Q: The target is thioredoxin from Bacillota: MSNVLYPNKQEFDELIKNDKVLVDFFATWCGPCKMIGPNIEKLAEENADATVIKIDVDKHPEIAAEYGVQTIPTLIAFKKGQIVNQKIGFIPYPEILAMITS

The starting nanobody, numbered sequentially along its chain, is: QVQLVESGGGLVQAGGSLRLSCAASGSTDNLDHMGWYRQAPGKQRDFLAVIDIGGSTKYADSVKGRFTISRDNAKNTAYLQMNSLKVEDTAVYYCAAFLLGGGYRRYWGQGTQVTVSS

Folding the sequences together gives this model.
């Protein structure tokens, strides 16, 4: 059972208000996005206090545009609705964890 | 920087066909994927199709079977063959290029208008 969330726009706007949020902007055809997938699943499985979200930029272009996402994958960390970290491209697991624990 | 120039748009009757072209120029060394999107008035930009440098493709369900994406790697050009056109296909069609670095950086063309009349 995956703990990763796939919200619509309204759900996304509420979820980013949580204390530890990691958002993975991806596309289904994107190889590097698929490579980071296991790390995103691991983050959600091992960190019960984290909200882990994936946003398909082809299904939710409005969310991607709002946050200026021009490169995929892009990871954005939120804390209480505020962006606290952003990384682009393939990210190894320890670096992803650091985005939400720093 | 990469520049994308779409061409081939215009007016076509329902049931007809149209072929769009998108030529990429500039810093194209890492150009890996090219894609087509469209935006109808008052709507968000919709994904249609993407093709990688090896020729592998993916299509949106709404156009699968009617639209075919292809590319000429020597010319850095992608094509969209649109068959069995419907009035609801009326939109501005945008080319996208995806350059591989630490991820895929997306560049947009200016768009070409396609109008399908009944």
């Amino acid at each position: 059972m995956s703990n990763v969330l796939y919200p619509n726009k309204q759900e996304f706007d509420e979820l980013i208000k949580n204390d530890k949020v990691l958002v993975d902007f991806f596309a289904t055809w994107c190889g590097p996005c698929k490579m980071i997938g296991p790390n995103i699943e691991k983050l959600a499985e091992e960190n019960a206090d984290a909200t882990v979200i994936k946003i398909d930029v082809d299904k939710h272009p409005e969310i991607a545009a709002e946050y200026g996402v021009q490169t995929i994958p892009t990871l954005i960390a939120f804390k209480k609705g505020q962006i606290v970290n952003q990384k682009i491209g393939f990210i190894p697991y320890p670096e992803i964890l650091a985005m939400i624990t720093s | 920087q990469v520049q994308l120039v779409e061409s081939g748009g215009g007016l076509v009757q329902a049931g007809g066909s149209l072929r769009l072209s998108c030529a990429a120029s500039g810093s194209t060394d890492n150009l890996d994927h090219m894609g087509w999107y469209r935006q109808a008035p008052g709507k968000q930009r919709d994904f249609l199709a993407v093709i990688d440098i090896g020729g592998s493709t993916k299509y949106a369900d709404s156009v699968k079977g009617r639209f075919t994406i292809s590319r000429d790697n020597a010319k850095n050009t992608a094509y969209l063959q649109m068959n069995s056109l419907k009035v609801e296909d009326t939109a501005v069609y945008y080319c996208a290029a995806f350059l591989l670095g630490g991820g895929y950086r997306r560049y947009w063309g200016q768009g070409t208008q396609v109008t399908v009349s009944s």

A: All structures and binding effects discussed here are computed predictions, not measurements.

Q: The first round changes the binder's Lys58 to Arg, in CDR2. What happens?

A: The predicted effect is negative, so Lys58 stays. Both side chains hydrogen-bond to the target's Thr28 and lie against its Trp29. Arginine also brings its positive charge near the target's Lys34, and that repulsion may explain the loss.

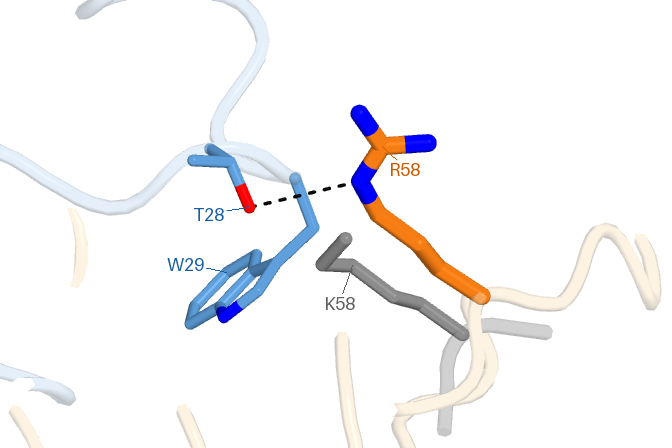
Lys58 to Arg near the target's Thr28 and Trp29, with the old side chain gray, the new one orange and target residues blue. Throughout, dashed lines are the polar contacts of just the one model drawn; the text goes by what most predictions agree on, which may be fewer bonds.

Q: What about Gly102 to Pro, in CDR3?

A: This has a positive predicted effect and gives the best design so far. Glycine only grazes the target's Gly89 and Phe90, whereas proline rests against Ile88 on a target strand. The added nonpolar contact probably helps, and the ring may also steady CDR3.

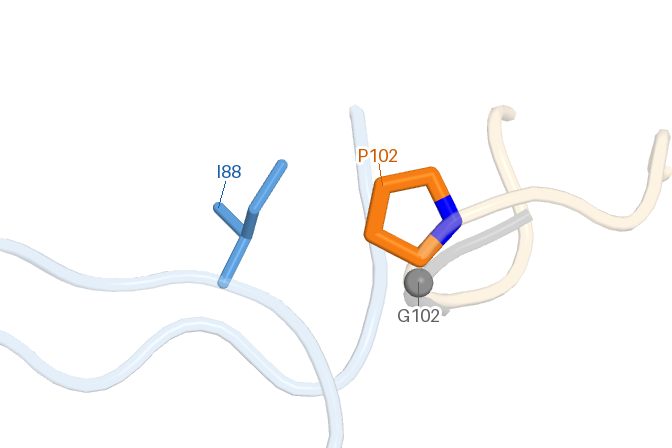
Gly102 to Pro beside the target's Ile88.

Q: With Pro102 in place, how does Tyr104 to Gln fare, also in CDR3?

A: The predicted effect is strongly negative, and Tyr104 stays. Tyrosine covers the target's Trp29, Cys30 and Pro32, part of thioredoxin's active-site motif, while its backbone hydrogen-bonds to that of Ile72. Glutamine yields no reliable binding arrangement, perhaps because a polar amide suits this largely nonpolar patch poorly.

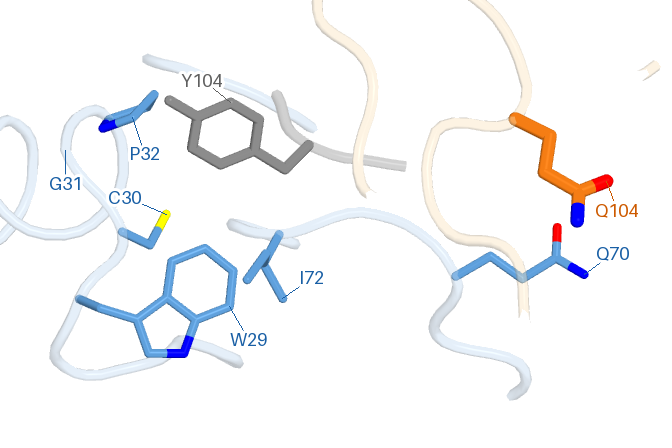
Tyr104 to Gln, overlaid on the earlier pose, near the target's Trp29, Cys30, Pro32 and Ile72.

Q: And His33 to Arg, in CDR1?

A: It is dropped, with a large negative predicted effect. Histidine sits against the target's Trp29, but with arginine the nanobody cannot be placed with confidence. A long, charged chain may fit badly where a compact ring meets the tryptophan.

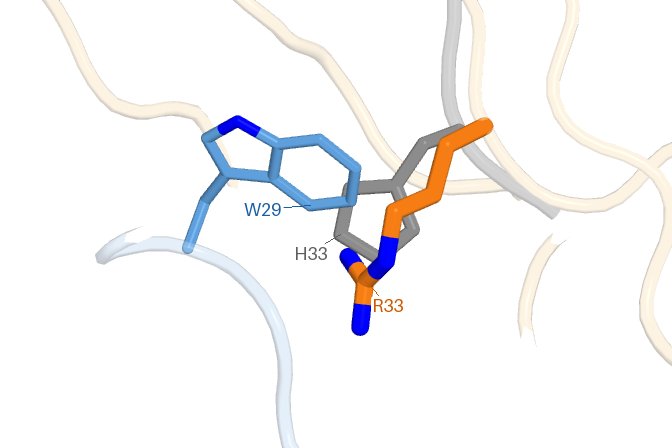
His33 to Arg beside the target's Trp29.

Q: What does Tyr104 to Arg do?

A: Its predicted effect is sharply negative, so tyrosine remains. No dependable complex emerges to preserve the contacts with the target's Trp29, Cys30 and Pro32. Burying a charge against those residues is probably costly.

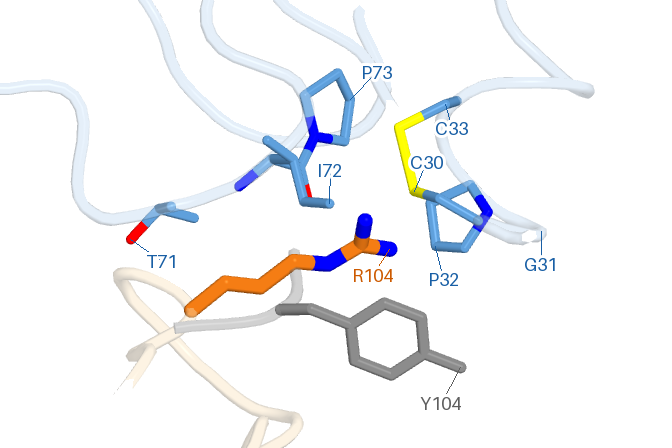
Tyr104 to Arg, overlaid on the earlier pose, near the target's Cys30, Pro32 and Ile72.

Q: This round pairs Val50 to Ile, in CDR2, with Arg105 to Lys, in CDR3. How do they do?

A: Together they have a strongly negative predicted effect, and neither is kept. Isoleucine meets the target's Trp29 as valine does. Lysine loses arginine's hydrogen bond to the target's Gln70 and only brushes Gln70 and Thr71. That loss or crowding by isoleucine could matter, but the pair does not separate them.

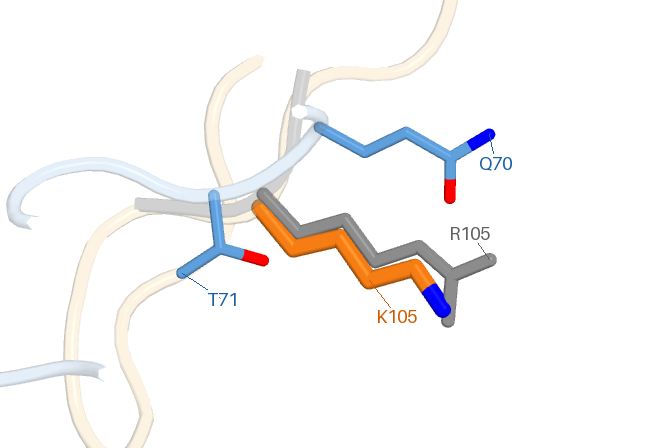
Arg105 to Lys beside the target's Gln70 and Thr71.

Q: How about Gly103 to Val, in CDR3?

A: The predicted effect is heavily negative, so Gly103 stays. Glycine lightly touches the target's Thr71, Ile72, Pro73 and Gly89. Valine presses against Thr71 and Ile88, but the binder's Pro102 loses its own contact with Ile88. The branched side chain seems to displace the loop from a close fit.

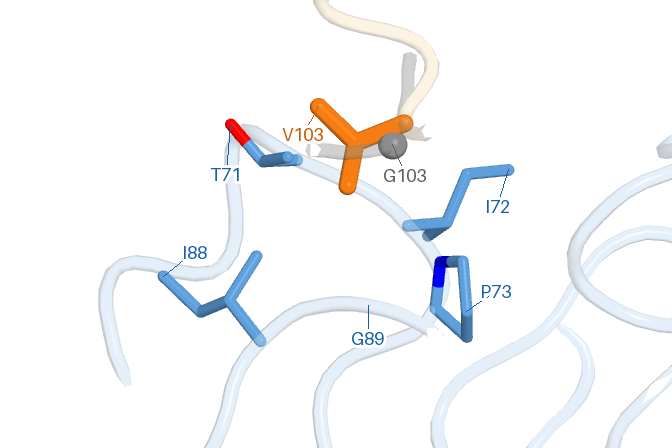
Gly103 to Val among the target's Thr71, Ile72, Pro73, Ile88 and Gly89.

Q: What comes of His33 to Met?

A: A large negative effect is predicted, and histidine is retained. The variant has no trustworthy placement on the target. Methionine is uncharged and flexible, so avoiding a charge beside the target's Trp29 does not appear to be enough.

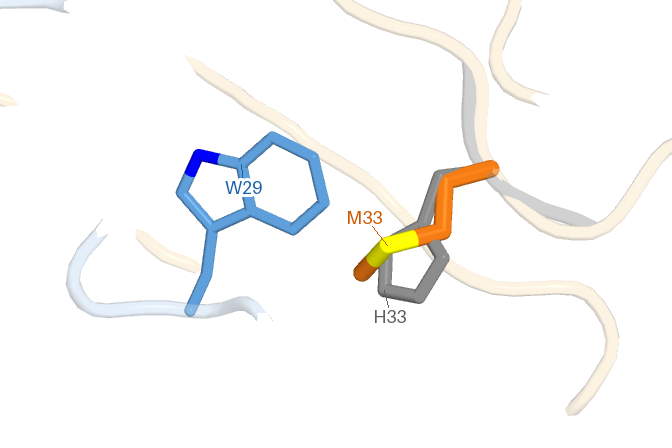
His33 to Met, overlaid on the earlier pose, beside the target's Trp29.

Q: And His33 to Phe?

A: The predicted effect is again strongly negative, leaving His33 in place. Phenylalanine offers the target's Trp29 a flat ring, yet the complex becomes uncertain. Histidine's small size or polar ring nitrogens may matter, though its contact alone does not reveal which.

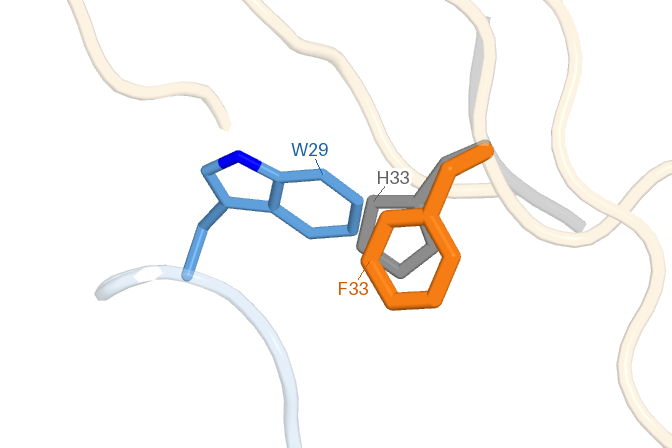
His33 to Phe, overlaid on the earlier pose, beside the target's Trp29.

Q: What follows from Arg105 to Thr?

A: The predicted effect is positive, and Thr105 joins Pro102 in the best design so far. Arginine hydrogen-bonds to the target's Gln70, while threonine nestles against Gln70 and hydrogen-bonds to Thr71. A short polar side chain may suit this target loop because it gives up less freedom on binding.

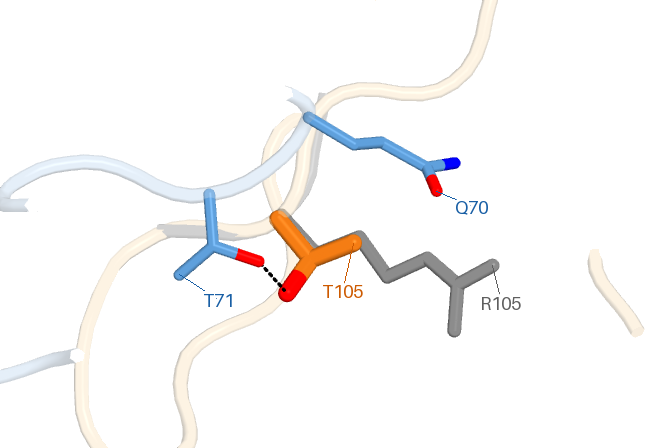
Arg105 to Thr beside the target's Gln70 and Thr71.

Q: How does Phe98 to Arg fare, in CDR3?

A: It has a strongly negative predicted effect and is discarded. Phenylalanine is among the binder residues surrounding the target's Trp29. With arginine there is no credible bound arrangement, plausibly because a charge disrupts that largely nonpolar enclosure.

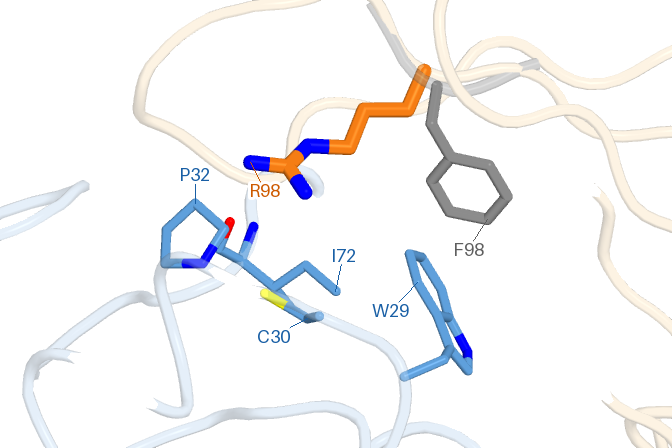
Phe98 to Arg, overlaid on the earlier pose, near the target's Trp29, Cys30, Pro32 and Ile72.

Q: What about Phe98 to Asp?

A: Here too the predicted effect is very negative, so Phe98 stays. Aspartate is short and charged, a poor substitute for a ring against the target's Trp29, and the nanobody's position becomes unreliable. Neither charge seems to suit this spot.

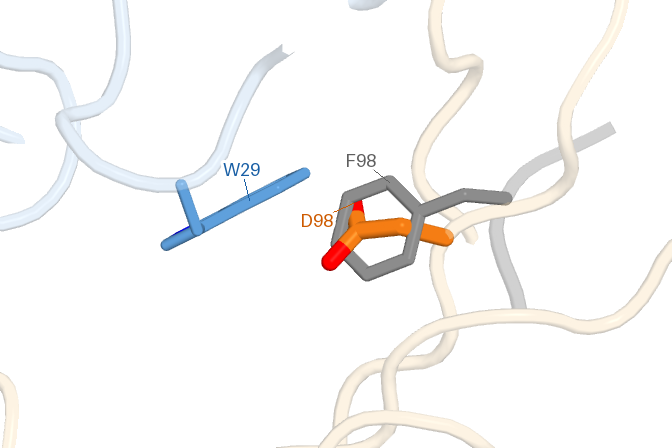
Phe98 to Asp beside the target's Trp29.

Q: What happens with Pro102 to Lys and Thr105 to Lys together?

A: The predicted effect is roughly neutral, and the best design so far is unchanged. Lys102 leans on the target's Ile88 as proline does, presumably through its hydrocarbon stem. Lys105 loses threonine's hydrogen bond to the target's Thr71 and only skims Gln70 and Thr71. The substitutions could be individually harmless or could offset each other.

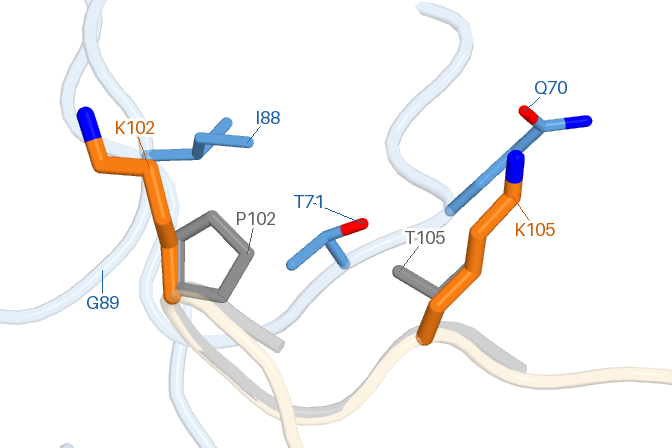
Pro102 to Lys and Thr105 to Lys near the target's Gln70, Thr71, Ile88 and Gly89.

Q: And Thr105 to His alone?

A: Threonine stays, because the predicted effect is negative. Histidine likewise rests on the target's Gln70 and hydrogen-bonds to Thr71, so the contacts do not explain the difference.

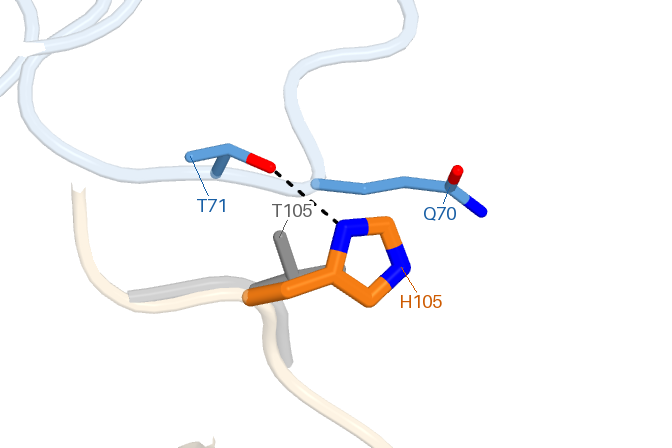
Thr105 to His beside the target's Gln70 and Thr71.

Q: How do Pro102 to Asn and Tyr104 to Leu do as a pair?

A: Their predicted effect is positive, and both enter the best design so far. Asparagine trades proline's nonpolar contact with the target's Ile88 for a hydrogen bond to that residue's backbone. Leucine keeps tyrosine's contacts with the target's Trp29, Cys30 and Pro32, and the backbone bond to Ile72. An aromatic ring thus appears unnecessary at 104, though neither substitution can be credited alone.

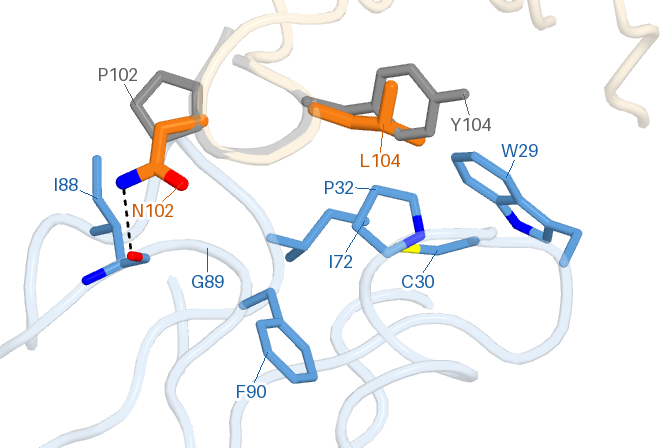
Tyr104 to Leu and Pro102 to Asn near the target's Trp29, Cys30, Pro32, Ile72 and Ile88.

Q: From there, what about Asn102 to Trp with Leu104 to Ile?

A: The pair's predicted effect is strongly negative, and neither carries forward. Tryptophan gives up the hydrogen bond to the backbone of the target's Ile88 and makes only glancing contact with Gly89 and Phe90. Isoleucine retains leucine's partners. The lost bond is a plausible cause, but isoleucine's different branching could also contribute.

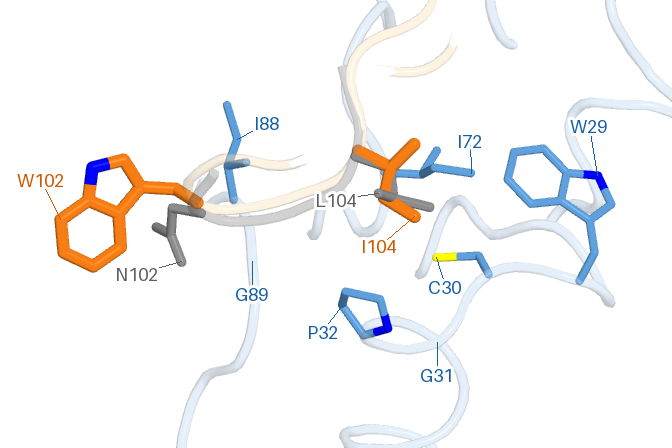
Leu104 to Ile and Asn102 to Trp near the target's Trp29, Pro32, Ile72, Ile88 and Gly89.

Q: What is the result of Phe98 to Leu with Thr105 to Gly?

A: The prediction shows a large negative effect, so both are set aside. No convincing complex forms. Leucine removes a ring from beside the target's Trp29, and glycine removes the side chain that engages its Gln70 and Thr71. Either could be responsible.

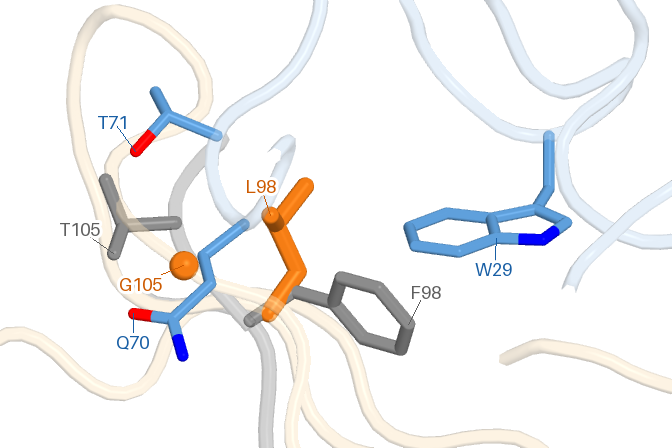
Thr105 to Gly and Phe98 to Leu near the target's Trp29, Gln70 and Thr71.

Q: What does Gly103 to Pro do?

A: Its predicted effect is severely negative, and glycine remains. Gly103 lies lightly against the target's Pro32, Thr71, Ile72, Pro73 and Gly89, while the proline variant cannot be positioned reliably. Taken with valine, this suggests that the position needs glycine's small size or backbone freedom.

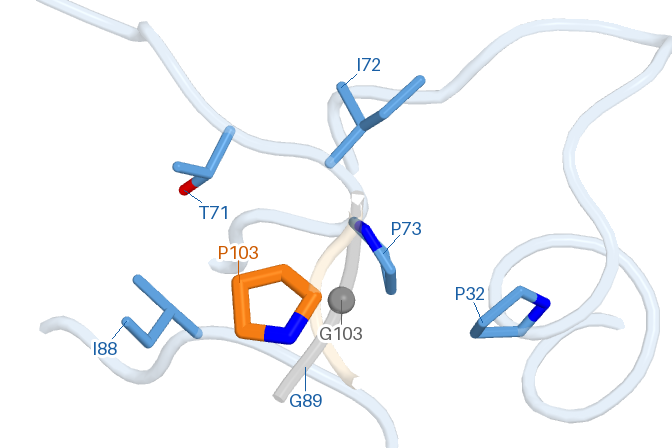
Gly103 to Pro among the target's Pro32, Thr71, Ile72, Pro73, Ile88 and Gly89.

Q: And Leu104 to Thr?

A: The predicted effect is negative, so leucine is kept. Threonine preserves the contact with the target's Trp29 and the backbone bond to Ile72, but loses Cys30 and Pro32. It is probably too short and polar to cover the patch.

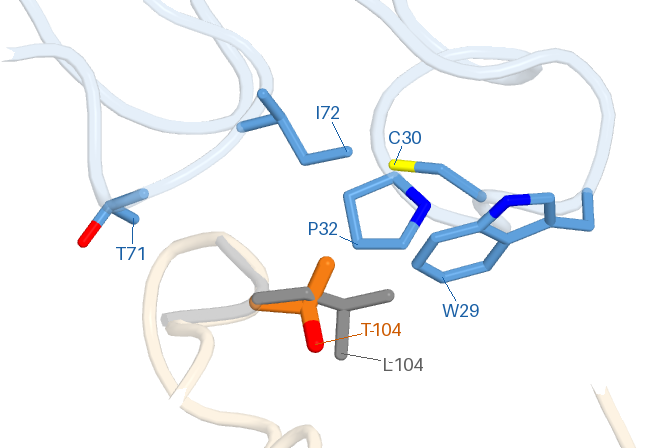
Leu104 to Thr near the target's Trp29, Cys30, Pro32, Thr71 and Ile72.

Q: Which design is best overall?

A: It carries Gly102 to Asn, Tyr104 to Leu and Arg105 to Thr. Relative to the start, the predicted effect is strongly positive, and the interface is modelled with confidence.

Its sequence is: QVQLVESGGGLVQAGGSLRLSCAASGSTDNLDHMGWYRQAPGKQRDFLAVIDIGGSTKYADSVKGRFTISRDNAKNTAYLQMNSLKVEDTAVYYCAAFLLGNGLTRYWGQGTQVTVSS

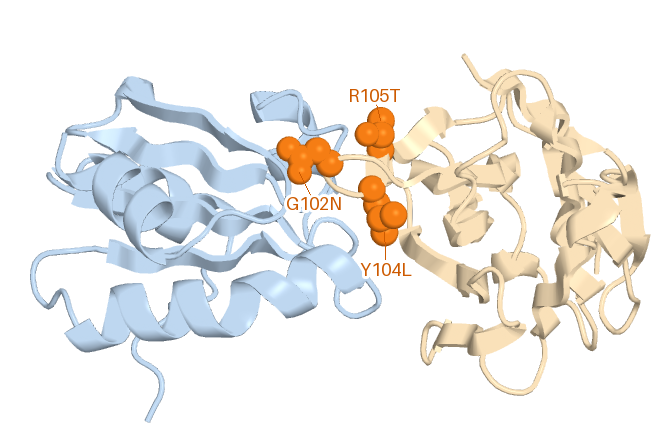
The whole final complex, with the target pale blue, the binder pale orange and side chains that differ from the start as orange spheres.

Q: What does this target want from a binder?

A: The predictions favor enclosing the target's Trp29 with the binder's His33, Val50, Phe98 and a sizeable hydrophobic residue at 104, leucine or tyrosine, that also reaches Cys30 and Pro32. They favor glycine at 103 and a threonine at 105 that hydrogen-bonds to the target's Thr71. Position 102 is more accommodating, and the variants that fare well there engage the target's Ile88.

The binder's backbone at 104 and 106 pairs with the target's Ile72 and Gln70, and its Lys58 hydrogen-bonds to Thr28. In the framework, Tyr37 and Phe47 meet the target's Asp58 and Gln44 meets Glu62, though no round varies these or Arg106.

The predictions argue against replacing His33, a charge at 98, polar or charged side chains at 104, bulk or rigidity at 103, and arginine at 58, close to the target's Lys34.